Mutating an antibody Fv against YckC

Target, the putative RDD family membrane protein YckC from Planococcus (residues unprefixed): MNELTKKRLKAMLIDMAVSSAVSAALEPLVKKKVKTGFVPNVIMPSVVLWGLEAAEIGLAGQTLGQKAMGIKIVTADGGKPTTAQLLKRAMHRDSLSSMSYLKDRKSFEGNGGAVFPHDRYAGTLVKKL

Starting Fv (heavy chain H:, light chain L:, each numbered sequentially): VH: QVQLVQSGAEVKKPGESVKVSCKASGYTFTDYTMHWVRQAPGQGLEWMGWIYPSQGTIQYNEKFKGRVTITADKSTSTAYMELSSLRSEDTAVYYCARPSEGLRYWGQGTTVTVSS VL: DIQMTQSPSSLSASVGDRVTITCKASQNIDDRLAWYQQKPGKAPKLLISSASSLQSGVPSRFSGSGSGTDFTLTISSLQPEDFATYFCQQYGGLSPTFGQGTKVEIK

Predicted starting complex, target first:
């Protein structure tokens, strides 16, 4: 597993930990207003994760995990991704990318780990700082 | 000010290769991608690929994959595009371009003529 | 890949005319669309990025609009120096693509 892939995985683990803490803090409020377990147990954690990621990148250019690992998501012109790109990327990552890794690990880590399947889908890449 | 200066015109025969250079100045070469775009006579613009010199990340147009090689030399701030197995339809003007919300800075173009 | 369909392929117009060129993407590219002007023998010149952001030094008679899949370049009052070929280009993915171009000619 190459160096950039390791950094990306560590950054994602940090970001998942942060989003889990936020989701746990919000869980009592959401369950109070919504009766079914599907919304607070499935939909809300995904919304928190994706929302935090988009907000952190939109406001600061990096998530907390990305800053800790010295990486950044950029577009092909080196600019900042749009919110739509970040959401497309996150949805693909959390639904389809792990299956792509199981199918072909070499293809998944293309471009030295700079372009994963969800990056190709969203038009982004990861830059090492 | 940003400047992209390309190598001179080339005349080639079918089956040969051509390597076009693009020397960048006026900005930090490793901070931006460098794109290659070609234009056949009387035709539109065709994107060939880009390289991110900082880490060597490359993206190719699938049409040229296998025949095009894009490289960068960080020490000279120069990008290169090599097209192999040339055909007459590869006759075109080849441009390097650096984006800044679109392809803002363009080289002067390098005419490559492929003839028998 | 994302295909860009530009129309018309050519048009004839007089100085002072309002000119409209359209570009359609095969899938949603948000606002990731650029417009270029190219005169014979010269490299393309970036006019508009992000669908509507006018580049420095480009006259205010040029404007861009649109989002998603449908985009428009408008020249409000055509000038003699505006007779050229215009290209749209998407940069919403990792593989940018150009439209076929629109040649604007003197009527």

All structures and binding changes were computed rather than measured, and reflect how each variant's predicted interface was rated.

1. The first candidate combined D to Y at position H:31, Y to H at H:52 and G to K at L:92. H:D31 had grazed K127, H:Y52 had rested on L125 and K127 and hydrogen-bonded to the latter, and the L:G92 backbone had bonded to Q85. If tested, the prediction ran, this candidate should come out far behind the starting design, which remained the baseline. No reliable binding pose emerged, so no single mutation could be blamed.

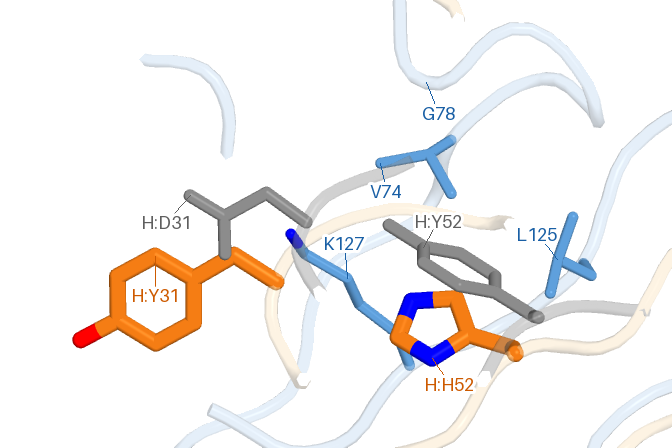
Y to H at H:52 and D to Y at H:31, with old side chains gray, new ones orange, and target residues V74, G78, L125 and K127 blue. Here and below, any dashes link polar atoms that lie close in one sampled model; the text follows the consensus of the predictions, so the two can differ.

2. Next came T to I at position H:33 and Y to L at H:52. H:T33 had touched A76 and hydrogen-bonded to its backbone, while H:Y52 had engaged L125 and K127. With both mutations in the binder, predicted affinity rose, and this became the baseline. H:I33 lay against A76 and L125, H:L52 stayed on K127, and the H:D31 backbone gained a bond to K127. Aliphatic side chains may have suited this largely nonpolar patch well enough to offset the lost hydrogen bonds.

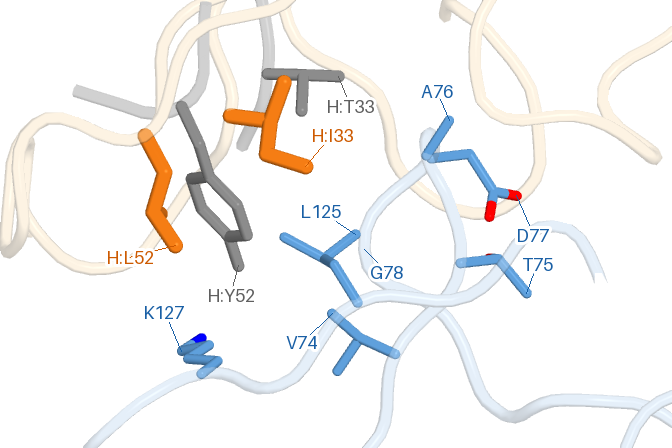
Y to L at H:52 and T to I at H:33, with target residues including A76, L125 and K127.

3. This candidate carried R to E at position L:32 and L to T at L:94. L:R32 had contacted T82 and Q85, and L:L94 had nestled among V115, G123, T124 and L125. Computationally, it bound far less favorably than the baseline. It could not be placed on the target with confidence, leaving both the charge reversal and the loss of nonpolar bulk as possible causes.

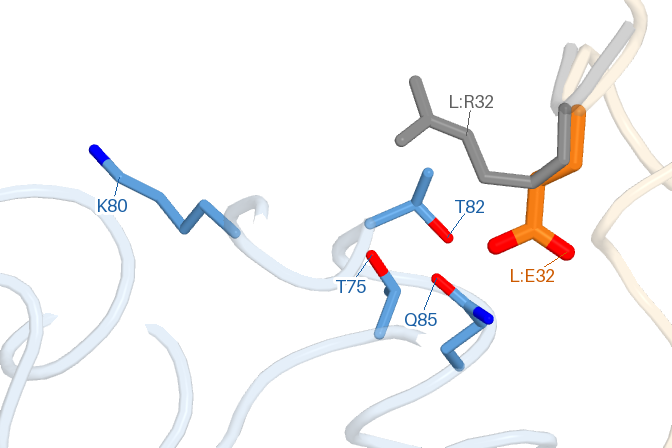
R to E at L:32, laid onto the earlier design's pose, with target residues T75, K80, T82 and Q85.

4. The mutations were I to T at position H:58, whose backbone had hydrogen-bonded to N111, and S to N at L:95, which had made no lasting target contact. Given these, the candidate was expected to roughly equal the baseline, which was kept. H:T58 only brushed N111, and L:N95 stayed out of contact, suggesting that the backbone bond contributed little.

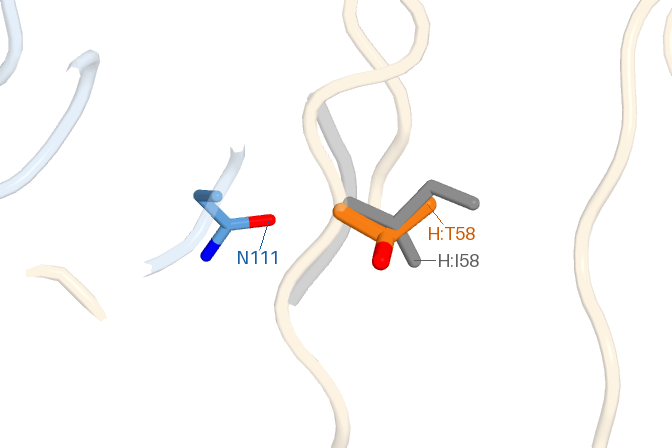
I to T at H:58, with target residue N111.

5. Here I to S at position H:33 accompanied P to E at H:99. The isoleucine had covered A76 and L125, and the proline had leaned on D77. Should the binder carry both, its affinity was predicted to fall far below the baseline's. No dependable pose was found. Serine may have given up nonpolar contact, and glutamate may have been repelled by D77.

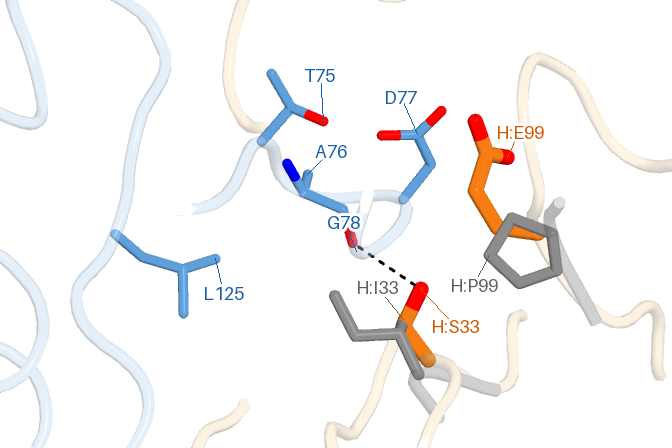
I to S at H:33 and P to E at H:99, with target residues including A76, D77 and L125.

6. This candidate paired Q to D at position H:55 with G to T at L:93. H:Q55 had hydrogen-bonded to the backbone of V126 and K128, and L:G93 had skimmed A76 and G123. The predicted call was reduced binding relative to the baseline. H:D55 instead touched G112 and bonded to the backbone of G113 and A114, while L:T93 remained marginal. Contacts shifted elsewhere too, including loss of the H:G102 backbone bond to D77. The shorter, charged aspartate probably could not reproduce glutamine's hold on the target strand.

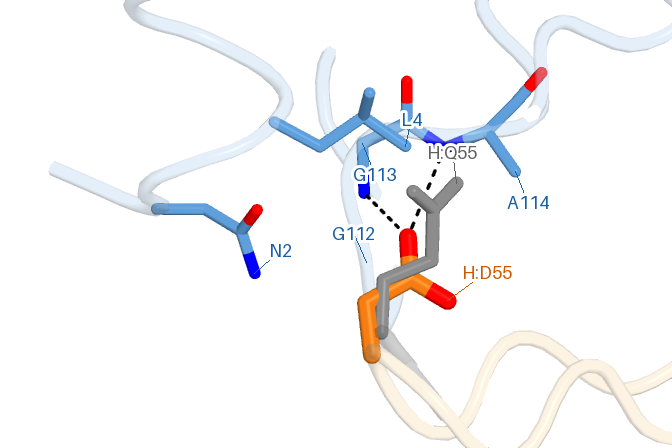
Q to D at H:55, with the old binder laid onto the new pose and target residues including G112, G113 and A114.

7. The mutations were D to F at position H:31, D to N at L:30 and L to N at L:94. The H:D31 backbone had bonded to K127, L:D30 had bonded to T82, and L:L94 had contacted V115 and G123 through L125. If tested, the candidate was expected to finish far behind the baseline. H:F31 kept the backbone bond, but L:N30 only grazed T82 and A84. L:N94 touched G123 and bonded to the T124 backbone, which perhaps compensated poorly for leaving the nonpolar V115 and L125.

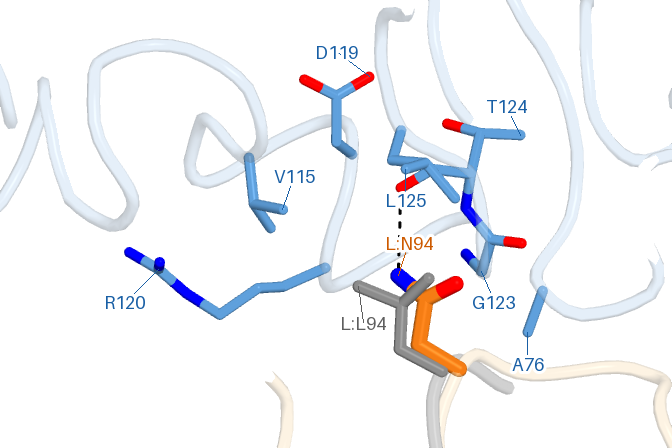
L to N at L:94, with target residues including V115, G123, T124 and L125.

8. This candidate combined I to K at position H:58, S to A at H:100 and G to I at L:92. The H:I58 backbone had bonded to N111, H:S100 had brushed D77, and L:G92 had lightly touched Q85, A122 and G123. When these went into the binder, modelled affinity rose, giving a new baseline. L:I92 lay against Q85 and bonded to it through its backbone, H:K58 kept the N111 bond, and H:A100 made no lasting contact. The H:E101 backbone gained a bond to D77, although L:L94 left V115. Added surface against Q85 plausibly helped, but no mutation was isolated.

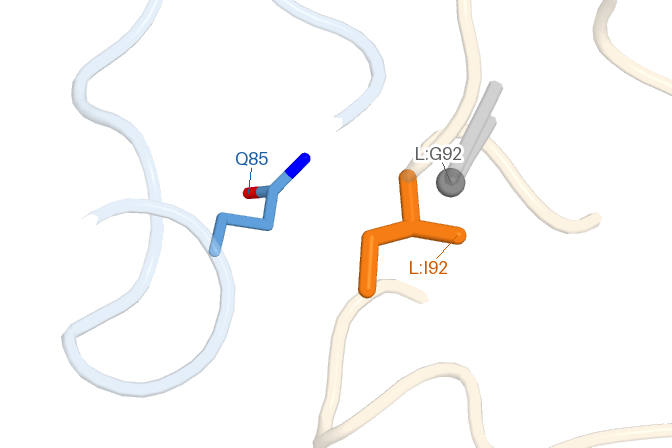
G to I at L:92, with target residue Q85.

9. Next were Q to E at position H:55 and I to H at L:92, replacing the partner of the V126 and K128 backbone and the partner of Q85, respectively. Computationally, this candidate bound less favorably than the baseline. L:H92 preserved the Q85 contacts, whereas H:E55 held K128 but lost V126, and the H:E101 bond to D77 disappeared. Glutamate lacks glutamine's hydrogen-bond donor, which could explain the loss at V126.

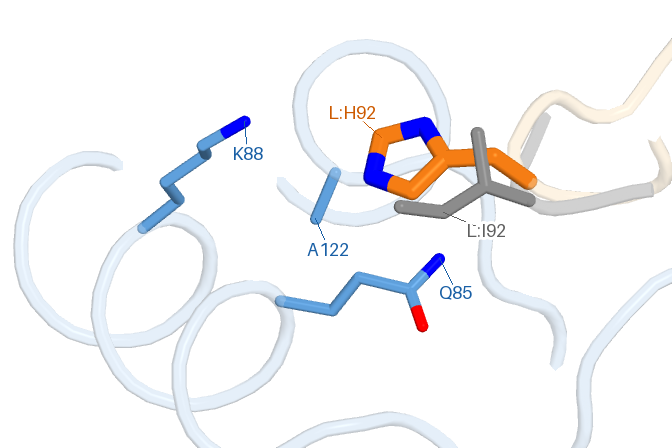
I to H at L:92, with target residues Q85, K88 and A122.

10. This candidate carried L to R at position H:52, Y to F at L:91 and G to A at L:93. H:L52 had rested on K127 and L:Y91 on D77, while L:G93 had just reached A76 and G123. Given these mutations, binding was expected to fall far short of the baseline. The pose was too uncertain to interpret, though arginine beside the positive K127 was a plausible liability.

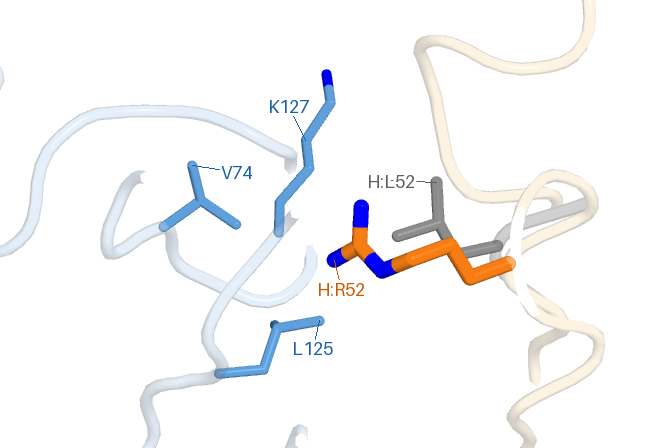
L to R at H:52, laid onto the earlier design's pose, with target residues V74, L125 and K127.

11. Here I to L at position H:33 joined L to Y at H:52, where the old residues had contacted A76 and K127, respectively. Should the binder carry this pair, its affinity was predicted to drop below the baseline's. Both new residues kept the same partners, so the contacts did not explain the result.

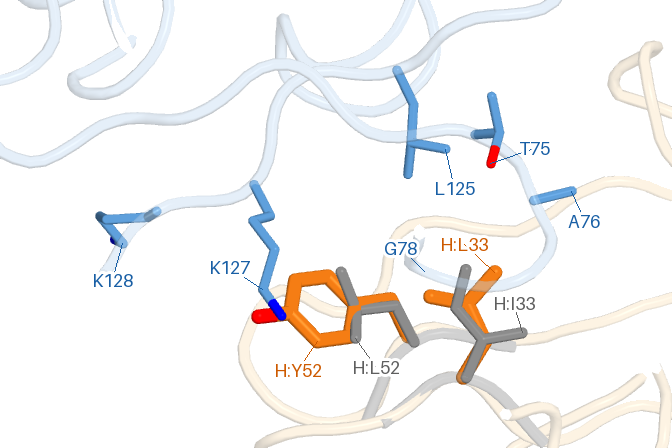
I to L at H:33 and L to Y at H:52, with target residues including A76, L125 and K127.

12. The mutations were D to S at position H:31, whose backbone had bonded to K127, and Y to W at L:91, which had lain against D77. The predicted call was essentially unchanged binding, and the baseline stayed. H:S31 retained the bond, as might be expected of a backbone interaction. L:W91 reached A76 as well as D77, a gain perhaps offset by loss of the H:E101 bond to D77.

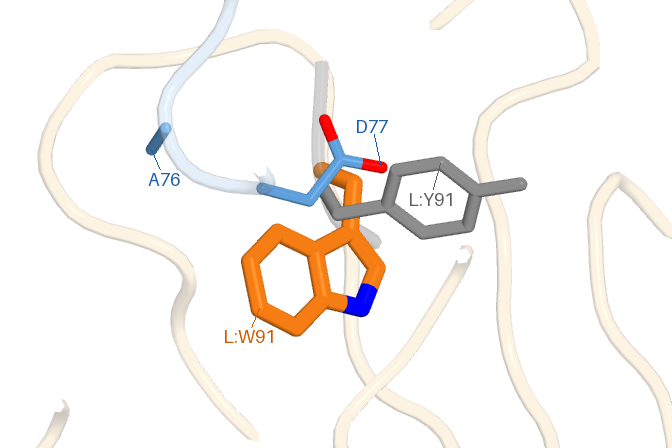
Y to W at L:91, with target residues A76 and D77.

13. This candidate paired Q to D at position H:55 with T to V at H:57. The glutamine had bonded to V126 and K128, and the threonine had sat against N111 and A114. If tested, it was predicted to trail the baseline. H:V57 kept its partners, but H:D55 scarcely reached K128, and the contacts of H:L52 with K127, H:K58 with N111 and H:E101 with D77 were lost. Replacing glutamine again seemed to loosen the hold on the strand.

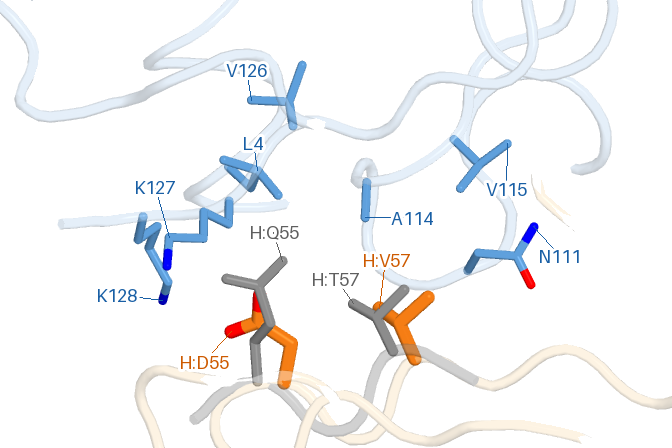
T to V at H:57 and Q to D at H:55, with target residues including N111, A114, V126 and K128.

14. Next came P to V at position H:53 and S to G at H:54, where neither old residue had consistently touched the target. Once these were put into the binder, predicted affinity rose, and the candidate became the baseline. The new residues made no lasting contact either, so the contacts offered no explanation. Removing proline and adding glycine may have let the loop between H:L52 and H:Q55 settle more comfortably.

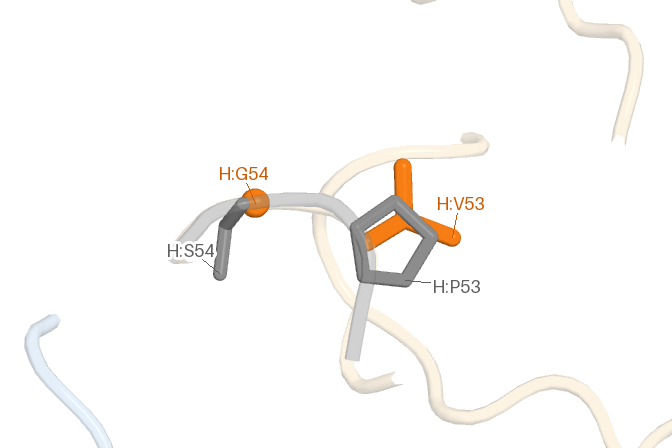
P to V at H:53 and S to G at H:54, with no target residue close enough to be drawn.

15. This candidate carried H to R at position H:35 and Y to F at L:91. H:H35 had hydrogen-bonded to the A76 backbone, and L:Y91 had contacted D77. In the computation, it bound less well than the baseline. Those contacts survived, and H:R35 even added a salt bridge with D77, so the contacts did not account for the decline. Accommodating a large charged side chain, or losing the tyrosine hydroxyl, may have cost more than the bridge returned.

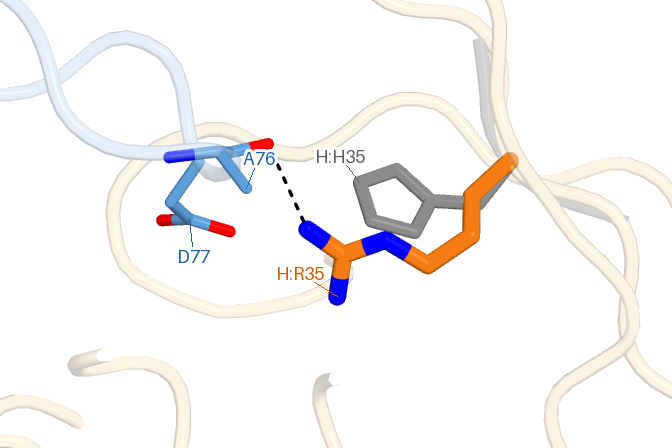
H to R at H:35, with target residues A76 and D77.

16. Here L to F at position H:52 accompanied L to F at L:94. The former leucine had touched K127, and the latter G123 and T124. Given both mutations, the candidate was expected to bind far more weakly than the baseline. H:F52 added L125, and L:F94 added V115 and R120, but the H:E101 and H:G102 backbones lost their bonds to D77. The larger rings may have nudged the binder away from that residue.

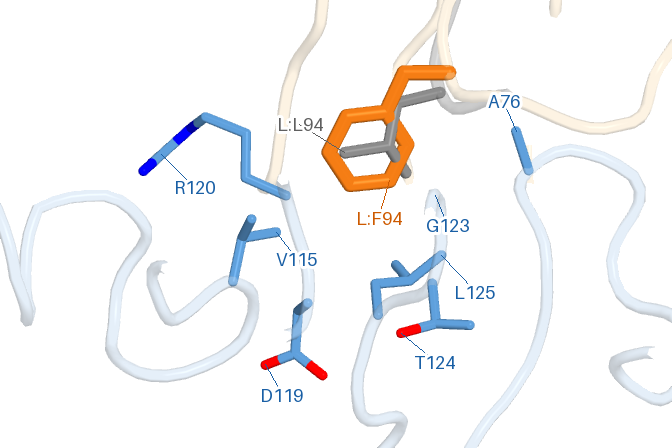
L to F at L:94, with target residues including V115, R120, G123 and T124.

17. This candidate combined Y to F at position L:91, which had rested on D77, with L to F at L:94, which had contacted G123 and T124. Should the binder carry both, its affinity was predicted to sink far below the baseline's. L:F91 stayed on D77, L:F94 again added V115 and R120, and H:E101 again lost its D77 bond. The repeated pattern pointed toward excess bulk at L:94, although that mutation was never tried alone.

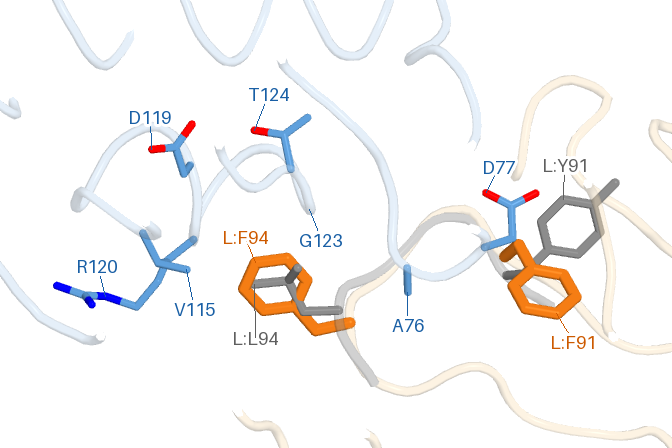
L to F at L:94 and Y to F at L:91, with target residues including D77, V115, R120, G123 and T124.

The best design overall was candidate 14, which had a confidently modelled interface and was predicted to bind far better than the start. It carried T to I at H:33, Y to L at H:52, P to V at H:53, S to G at H:54, I to K at H:58, S to A at H:100 and G to I at L:92.

Final sequence: VH: QVQLVQSGAEVKKPGESVKVSCKASGYTFTDYIMHWVRQAPGQGLEWMGWILVGQGTKQYNEKFKGRVTITADKSTSTAYMELSSLRSEDTAVYYCARPAEGLRYWGQGTTVTVSS VL: DIQMTQSPSSLSASVGDRVTITCKASQNIDDRLAWYQQKPGKAPKLLISSASSLQSGVPSRFSGSGSGTDFTLTISSLQPEDFATYFCQQYIGLSPTFGQGTKVEIK

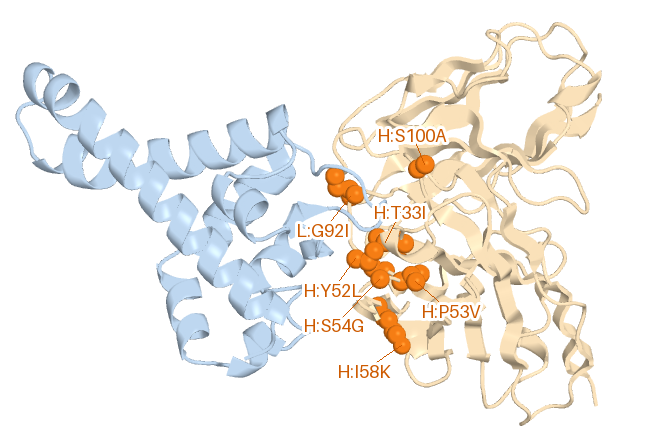
The whole final complex, with the target pale blue, the binder pale orange and side chains that differ from the start as orange spheres.

Against this target, the predictions favored medium-sized aliphatic side chains: H:I33 on A76, H:L52 on K127, L:I92 on Q85, and L:L94 on G123 and T124. They also favored a neutral glutamine at H:55, bonding to the V126 and K128 backbone and preceded by valine and glycine. Around these, the preferred interface kept H:H35 and H:W50 at A76, H:T57 at N111 and A114, and L:D30 and L:R32 at T82. D77 was held by H:P99, L:Y91 and the backbone of H:E101 and H:G102.

Because mutations always came in groups, preferences at single positions remained inferences. The most consistent were to avoid acidic residues at H:55 and polar or aromatic replacements at L:94. With less support, the predictions disfavored rings or positive charge at H:52, serine or leucine at H:33, arginine at H:35, and glutamate at H:99 or L:32. Overall, they favored preserving the fit around A76, D77 and the strand from L125 to K128 over simply adding contacts.